The target is the flagellar protein FliT from Coprothermobacter: MEGVDALLKRYSELLDDVIDAISHSDLDKVSKYVLVLQDVITLIAQELEEHPEEKHKHADTVKVIHEKQQKIISLLELQAQDLLREVEETTNTYQARKTYEQNKGIR

The starting binder is a nanobody: EVQLVESGGGQVETGGSLRLSCQASGSISDFRFMAWFRQRPGKEREFVATILSRDDVTTYGSSVKGRFTISRDNAKSTVYLQMNSLKPEDTAVYYCYAARKSSDSWGQGTQVTVSS

The two are predicted to dock like this:
Amino acid sequence: MEGVDALLKRYSELLDDVIDAISHSDLDKVSKYVLVLQDVITLIAQELEEHPEEKHKHADTVKVIHEKQQKIISLLELQAQDLLREVEETTNTYQARKTYEQNKGIR
Amino acid sequence: EVQLVESGGGQVETGGSLRLSCQASGSISDFRFMAWFRQRPGKEREFVATILSRDDVTTYGSSVKGRFTISRDNAKSTVYLQMNSLKPEDTAVYYCYAARKSSDSWGQGTQVTVSS
């Protein structure tokens, strides 16, 4: 019989894989894992509802999982900010080049 | 590198059944999970079912839950998708996916066509 302990362990291991994938900019892998993680957390929640006396037993593990989830969100936000900064830099370079080319054409 | 080969696709009438197979070319002991995805005509690839490694926990997309069953045979390095009560909406190319710690693998896909 597979218990909530096994599901929580698997969920936590998948979160570590996602953290690693984000660190290597492998967002395709992240997207595949997130779909599976969403289903696994739903199954965990159902098992805990059916066995409420076990909720306190897992409190520390759930806290670690929450911390990993928050780390994933933070890493994705940093990556999004970096991409937006690169777009802004490209846009600024294009505008400067366009202005320079227009001024040369005043001949 | 692990190769995945799907088989078992074909044409079937509404209400019929098919069983898809996905055979890996090597050991599947390192996999985190194996899954089936599908791409319906004109749609993006979508999740169908997954099986977690070592503990055989399964999950399903809402449109197939109760009709499809994912399973595996570790001795044959094979994952199966039993598809029952098929509908025209299930017409798609079905892809096998294997997630490993450092990499992932896709099969080439197998066509399933459900006629009315």

Residues are numbered sequentially along each chain, not by an antibody scheme. The site on FliT is mostly helical, with a hydrophobic patch (L7, L14, Y33, V36, V40) among charged residues such as R10, E13, D17, K29, K32 and D39. The binder meets it mainly through its three CDR loops.

All structures and binding effects here are computed estimates that experiments would still have to confirm.

## Step 1: Position 33

Is changing F to L at binder position 33, in CDR1, harmful or helpful to the complex?

Result: Harmful, by prediction. The binder's F33 rests against target L14, Y33 and V36, and with leucine the binder cannot be placed reliably. Leucine is also hydrophobic, so the ring's size and flat shape probably matter. The starting design remains the running best.

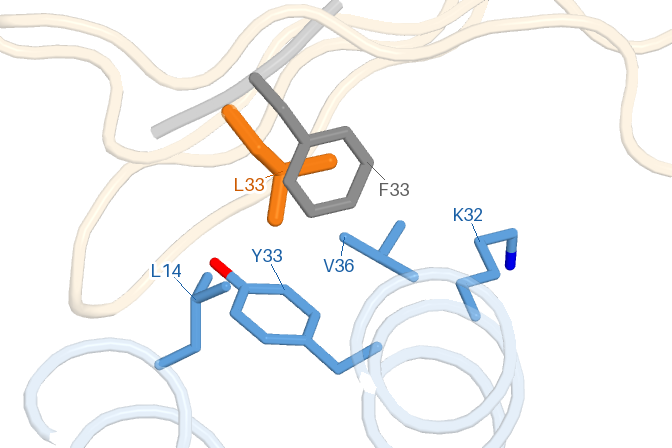
F to L at position 33 near target L14, K32, Y33 and V36, with the old side chain gray, the new one orange and target residues blue. Only one of the repeated predictions is pictured each time, with dashes for its possible hydrogen bonds; a bond that most other predictions lack is treated as absent in the text.

## Step 2: Positions 55 and 99

Does changing D to H at position 55, along with A to D at position 99, strengthen the binder's hold?

Result: No, predicted binding weakens. In CDR2, D55 forms a salt bridge with target R10, while A99 in CDR3 touches target Y33. The variant's pose is uncertain. Losing the bridge or putting a charge against the ring could each be costly, and neither change is kept.

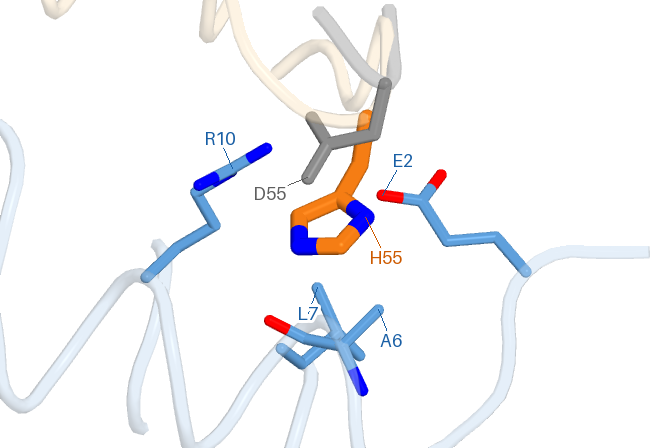
D to H at position 55, laid onto the earlier pose, near target E2, A6, L7 and R10.

## Step 3: Position 50

If T to I at position 50 goes into CDR2, is the complex more or less stable?

Result: Less stable, as modelled. The binder's T50 lies against target V36, seemingly a good partner for isoleucine, yet no dependable pose emerges. Space may be tight, or the hydroxyl may be useful. T50 stays.

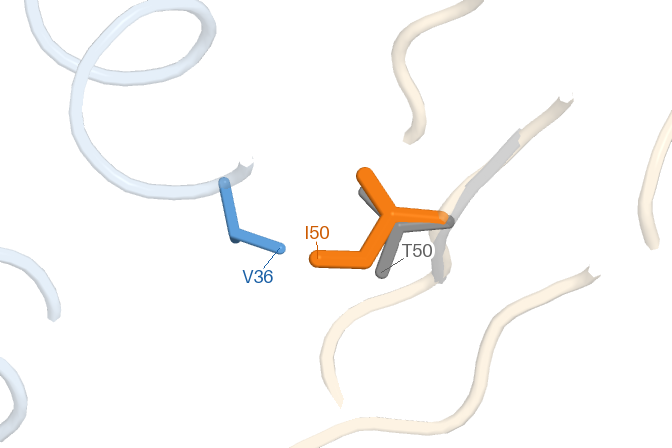
T to I at position 50, laid onto the earlier pose, beside target V36.

## Step 4: Positions 32 and 50

With R to Y at position 32 and T to Q at position 50, does the binder gain or lose affinity?

Result: It loses predicted affinity. In CDR1, R32 touches target L14 and pairs with D17, a salt bridge tyrosine cannot make. Glutamine brings a longer polar side chain toward target V36. Either could be responsible, and there is no clear pose to consult. Both changes are dropped.

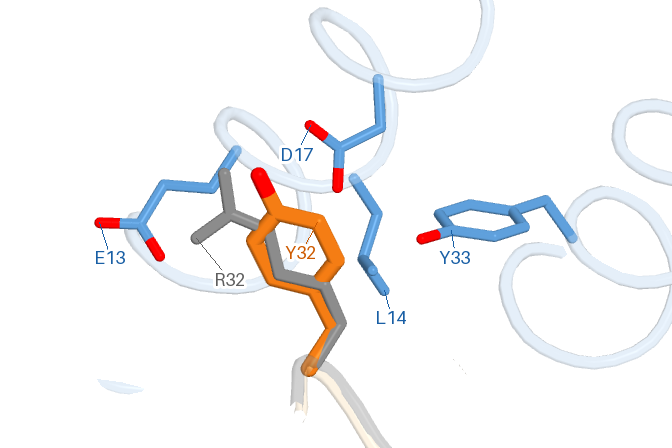
R to Y at position 32, laid onto the earlier pose, near target E13, L14, D17 and Y33.

## Step 5: Position 33

Does F to V at position 33 help or harm the complex?

Result: It is predicted to harm it, and the binder's placement is uncertain. Valine is smaller even than leucine and presumably cannot span target L14, Y33 and V36 as the ring does. F33 stays.

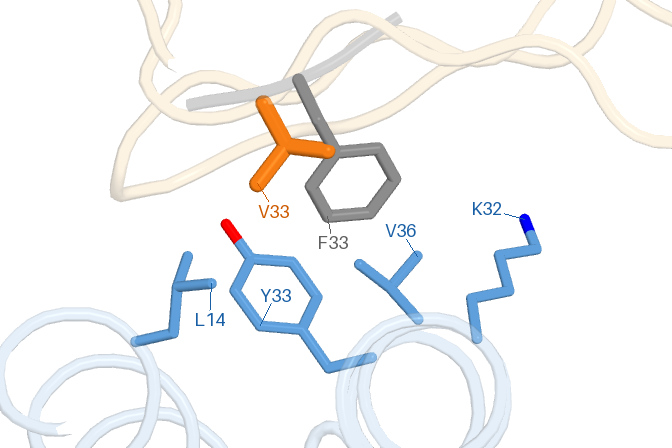
F to V at position 33 near target L14, K32, Y33 and V36.

## Step 6: Position 57

Does V to I at position 57, in CDR2, tighten the binder's grip?

Result: Yes, predicted binding strengthens. Valine touches target L7, whereas isoleucine reaches A6 as well. The extra carbon plausibly covers more nonpolar surface while preserving the branched shape. This becomes the running best.

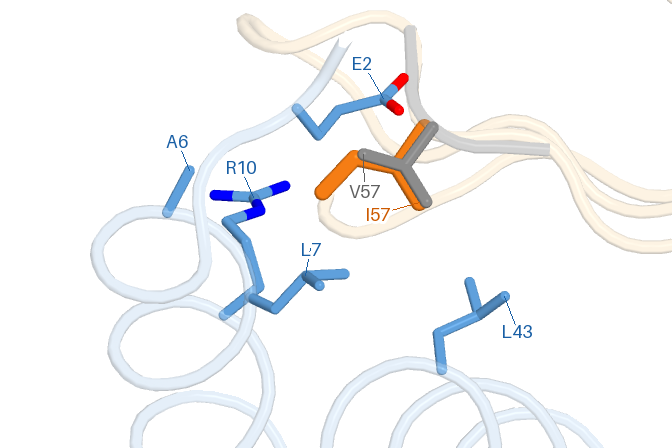
V to I at position 57 near target A6, L7, R10 and L43.

## Step 7: Positions 101 and 104

If CDR3 takes K to R at position 101 and D to E at position 104, is the complex more or less stable?

Result: More stable, by prediction. R101 preserves the backbone hydrogen bond to target K29. Where D104 only grazes K29, the longer E104 settles against it, though near the target's like-charged D26 and D28. Better reach may outweigh that repulsion, but the changes cannot be credited separately. Both carry forward.

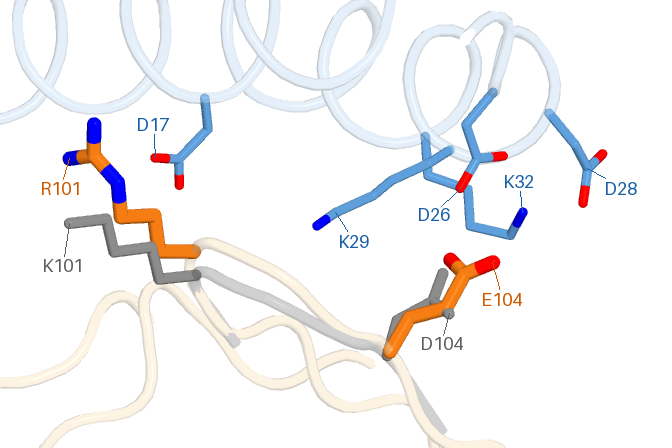
K to R at position 101 and D to E at position 104 near target D17, D26, D28, K29 and K32.

## Step 8: Positions 54, 102 and 104

Can you tell whether R to G at position 54, S to N at position 102 and E to D at position 104 together raise or lower affinity?

Result: Computed affinity falls. Glycine relieves R54's closeness to the positive target R10 but gives up a salt bridge with target E13. Binder residue 102 hardly meets target K29 either way, and shortening residue 104 loses its packing there. The lost contacts may explain the decline, and the running best stands.

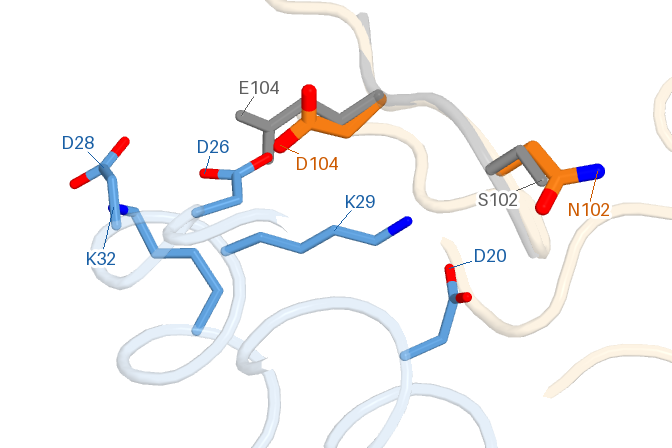
E to D at position 104 and S to N at position 102 near target D20, D26, D28, K29 and K32.

## Step 9: Positions 59, 100 and 102

Are T to V at position 59, R to S at position 100 and S to W at position 102 jointly harmful or helpful?

Result: Helpful, as modelled. In CDR2, V59 gives up threonine's hydrogen bond to target D39 but still touches it and adds V40. S100 retains the backbone hydrogen bonds to target K29 and Y33, and W102 only brushes K29. The binder's framework F37 also gains contact with target V36. Added hydrophobic packing is a plausible cause, though no change is isolated. All three enter the running best.

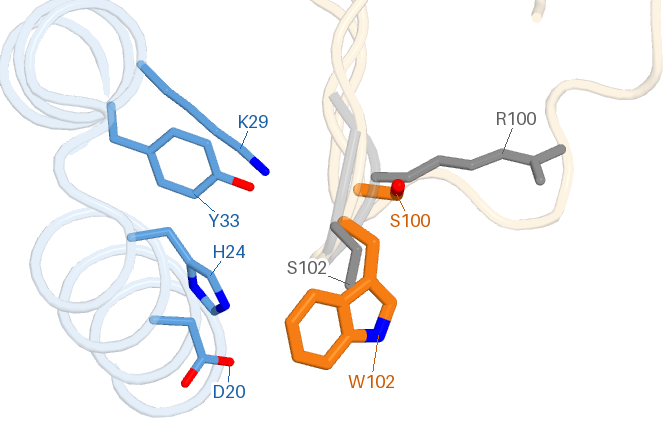
R to S at position 100 and S to W at position 102 near target D20, H24, K29 and Y33.

## Step 10: Positions 32 and 101

Do R to E at position 32 and R to N at position 101 strengthen binding?

Result: No, predicted binding is far weaker, with no trustworthy pose. In the running best, R32 forms salt bridges with target E13 and D17, and R101 with target D20. The variant removes both positive charges and sets an acid beside acids, which probably repel it. Both arginines stay.

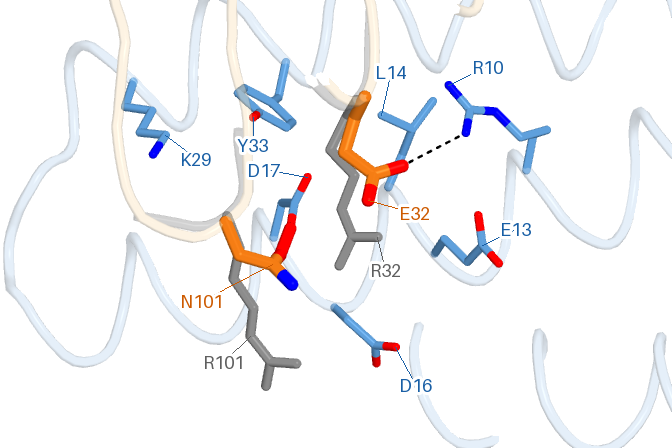
R to E at position 32 and R to N at position 101 near target E13, L14, D17 and K29.

## Step 11: Position 52

With L to P at position 52, in CDR2, is the complex more or less stable?

Result: Much less stable, by prediction. L52 leans on target R10, and the proline variant finds no convincing placement. Proline has less reach, restricts the backbone and lacks an amide hydrogen, so it may distort CDR2. The change is discarded.

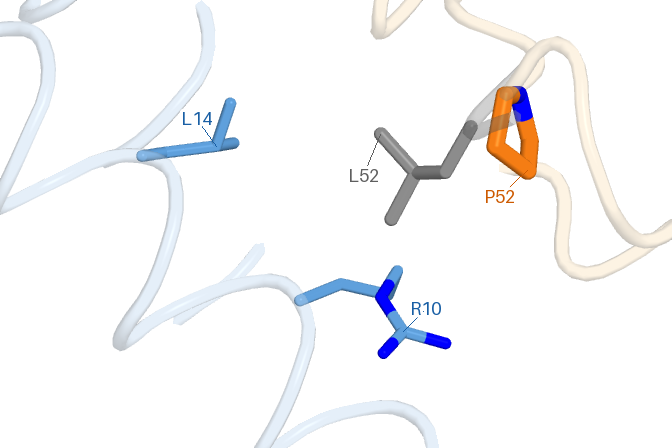
L to P at position 52, laid onto the earlier pose, near target R10 and L14.

## Step 12: Position 104

Would you expect E to R at position 104 to gain or lose affinity?

Result: It loses a great deal of predicted affinity. Arginine looks attractive beside target D26 and D28, but E104 now lies against target K29 and forms a salt bridge with K32. The variant's pose is unresolved, though repulsion from those lysines is a reasonable inference. E104 stays.

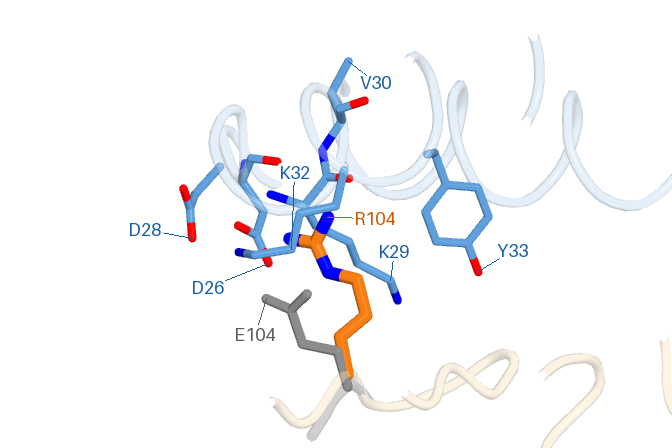
E to R at position 104, laid onto the earlier pose, near target D26, D28, K29 and K32.

## Step 13: Position 104

Is E to I at position 104 harmful or helpful?

Result: Very harmful, as computed, and again without a reliable pose. Isoleucine adds no positive charge, so repulsion cannot explain both losses. Like arginine, it cannot pair with target K32, which suggests the acid itself matters. E104 is retained.

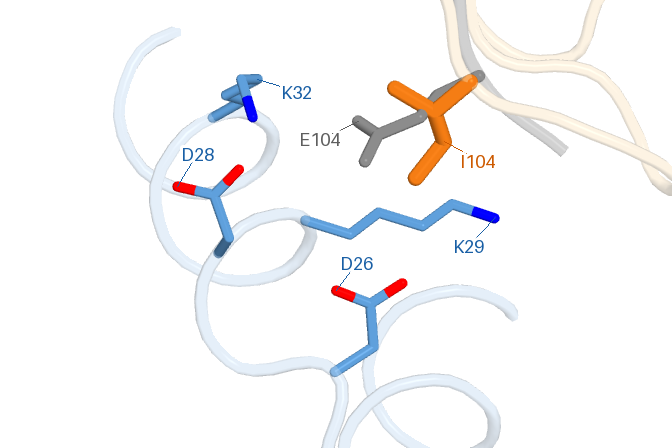
E to I at position 104, laid onto the earlier pose, near target D26, D28, K29 and K32.

## Step 14: Position 33

Does F to Y at position 33 strengthen the binder's hold?

Result: No, predicted binding drops sharply, and the pose is in doubt. Tyrosine keeps the ring but adds a hydroxyl, which may find neither room nor a hydrogen-bond partner among target L14, Y33 and V36. F33 stays.

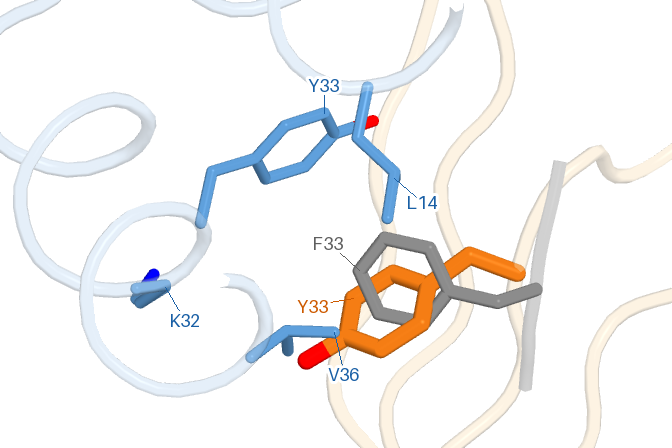
F to Y at position 33 near target L14, K32, Y33 and V36.

## Step 15: Positions 99 and 100

If A to T at position 99 and S to T at position 100 go in, is the complex more or less stable?

Result: Less stable, as modelled. T99 still touches target Y33, but T100 loses the backbone hydrogen bond to it. Elsewhere, binder F37 leaves target V36, and E104 loses its bridge to target K32. The branched side chains may shift CDR3, and neither is kept.

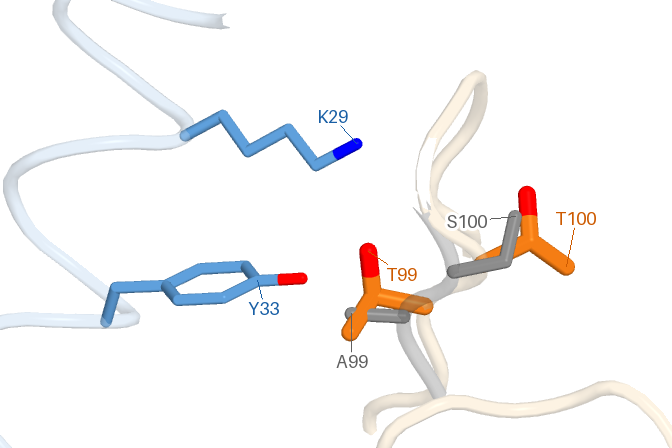
A to T at position 99 and S to T at position 100 near target K29 and Y33.

## Step 16: Position 52

Does L to F at position 52 lose or gain affinity relative to the running best?

Result: It gains predicted affinity. Leucine touches only target R10, while phenylalanine extends to L14 and V40. The ring seems to fill the hydrophobic patch better, even though binder S100 loses its backbone hydrogen bond to target Y33. F52 joins the running best.

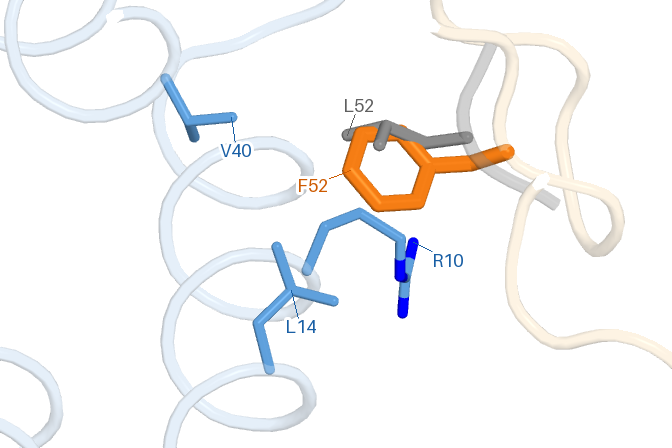
L to F at position 52 near target R10, L14 and V40.

## Step 17: Position 100

Does S to D at position 100 harm or help the complex?

Result: Neither, as the prediction is roughly neutral. D100 keeps the backbone hydrogen bond to target K29 and restores the one to Y33. This position binds through its backbone, which may be why the swap matters little. S100 stays.

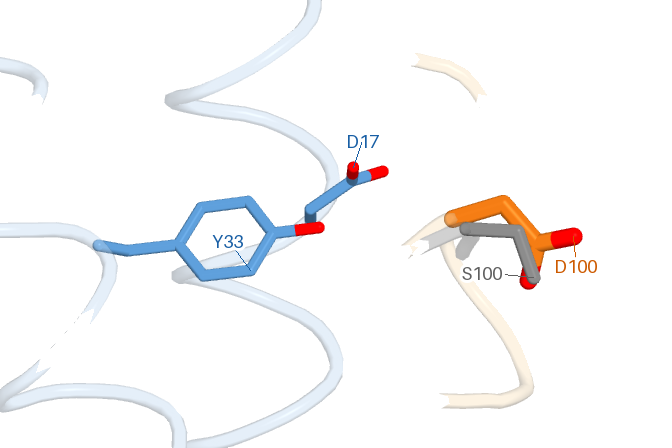
S to D at position 100 near target D17 and Y33.

## Step 18: Position 52

Does F to Y at position 52 make the binder hold more tightly?

Result: No, predicted binding is far weaker. Tyrosine still touches target R10 and gains a hydrogen bond to E13, but loses L14 and V40. Binder T50 also parts from target V36. Satisfying the hydroxyl apparently draws the ring off the hydrophobic patch. F52 stays.

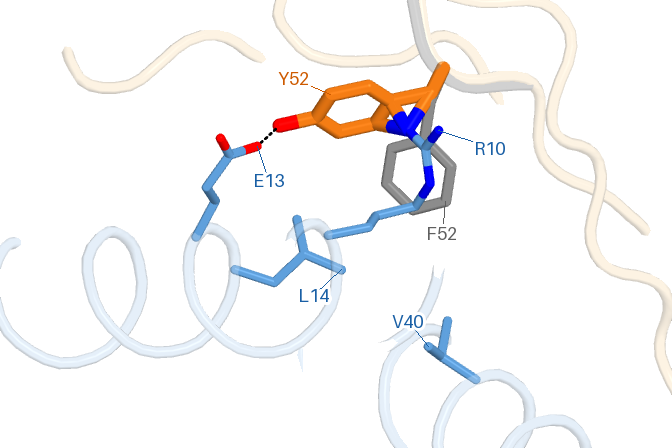
F to Y at position 52 near target R10, E13, L14 and V40.

## What FliT wants from a binder

The overall best comes from step 16 and is predicted to bind far better than the start. It carries F52, I57, V59, S100, R101, W102 and E104: EVQLVESGGGQVETGGSLRLSCQASGSISDFRFMAWFRQRPGKEREFVATIFSRDDITVYGSSVKGRFTISRDNAKSTVYLQMNSLKPEDTAVYYCYAASRWSESWGQGTQVTVSS

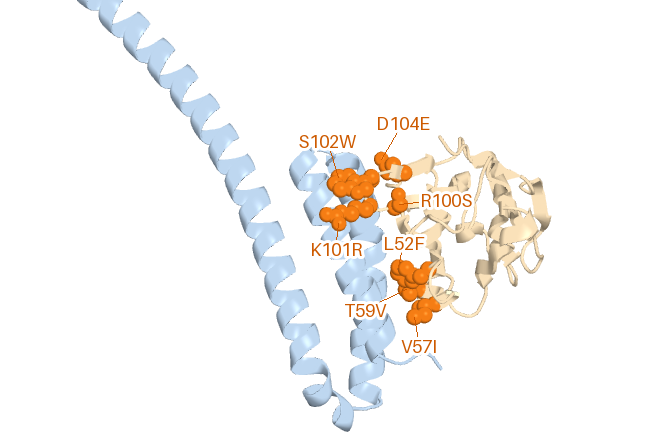
The whole final complex, with the target pale blue, the binder pale orange and side chains that differ from the start as orange spheres.

The predictions favor a hydrophobic center, with phenylalanines at binder positions 33 and 52 covering target L14, Y33, V36 and V40. Around them, the binder's I57 meets target A6, while T50 and framework F37 and F47 lie against target V36. Binder V59 extends this surface, although its benefit is never tested alone.

At the edges, they favor matched charges: binder R32 with target E13 and D17, R101 with target D20, D55 with target R10, and E104 with target K32. Of these, only E104 is supported by single changes. Position 100 accepts serine or aspartate, and the contacts give W102 no clear role.

The predictions argue against tyrosine at 33 or 52, smaller aliphatic residues at 33, proline at 52, larger residues at 50, paired threonines at 99 and 100, and removing or reversing the matched charges.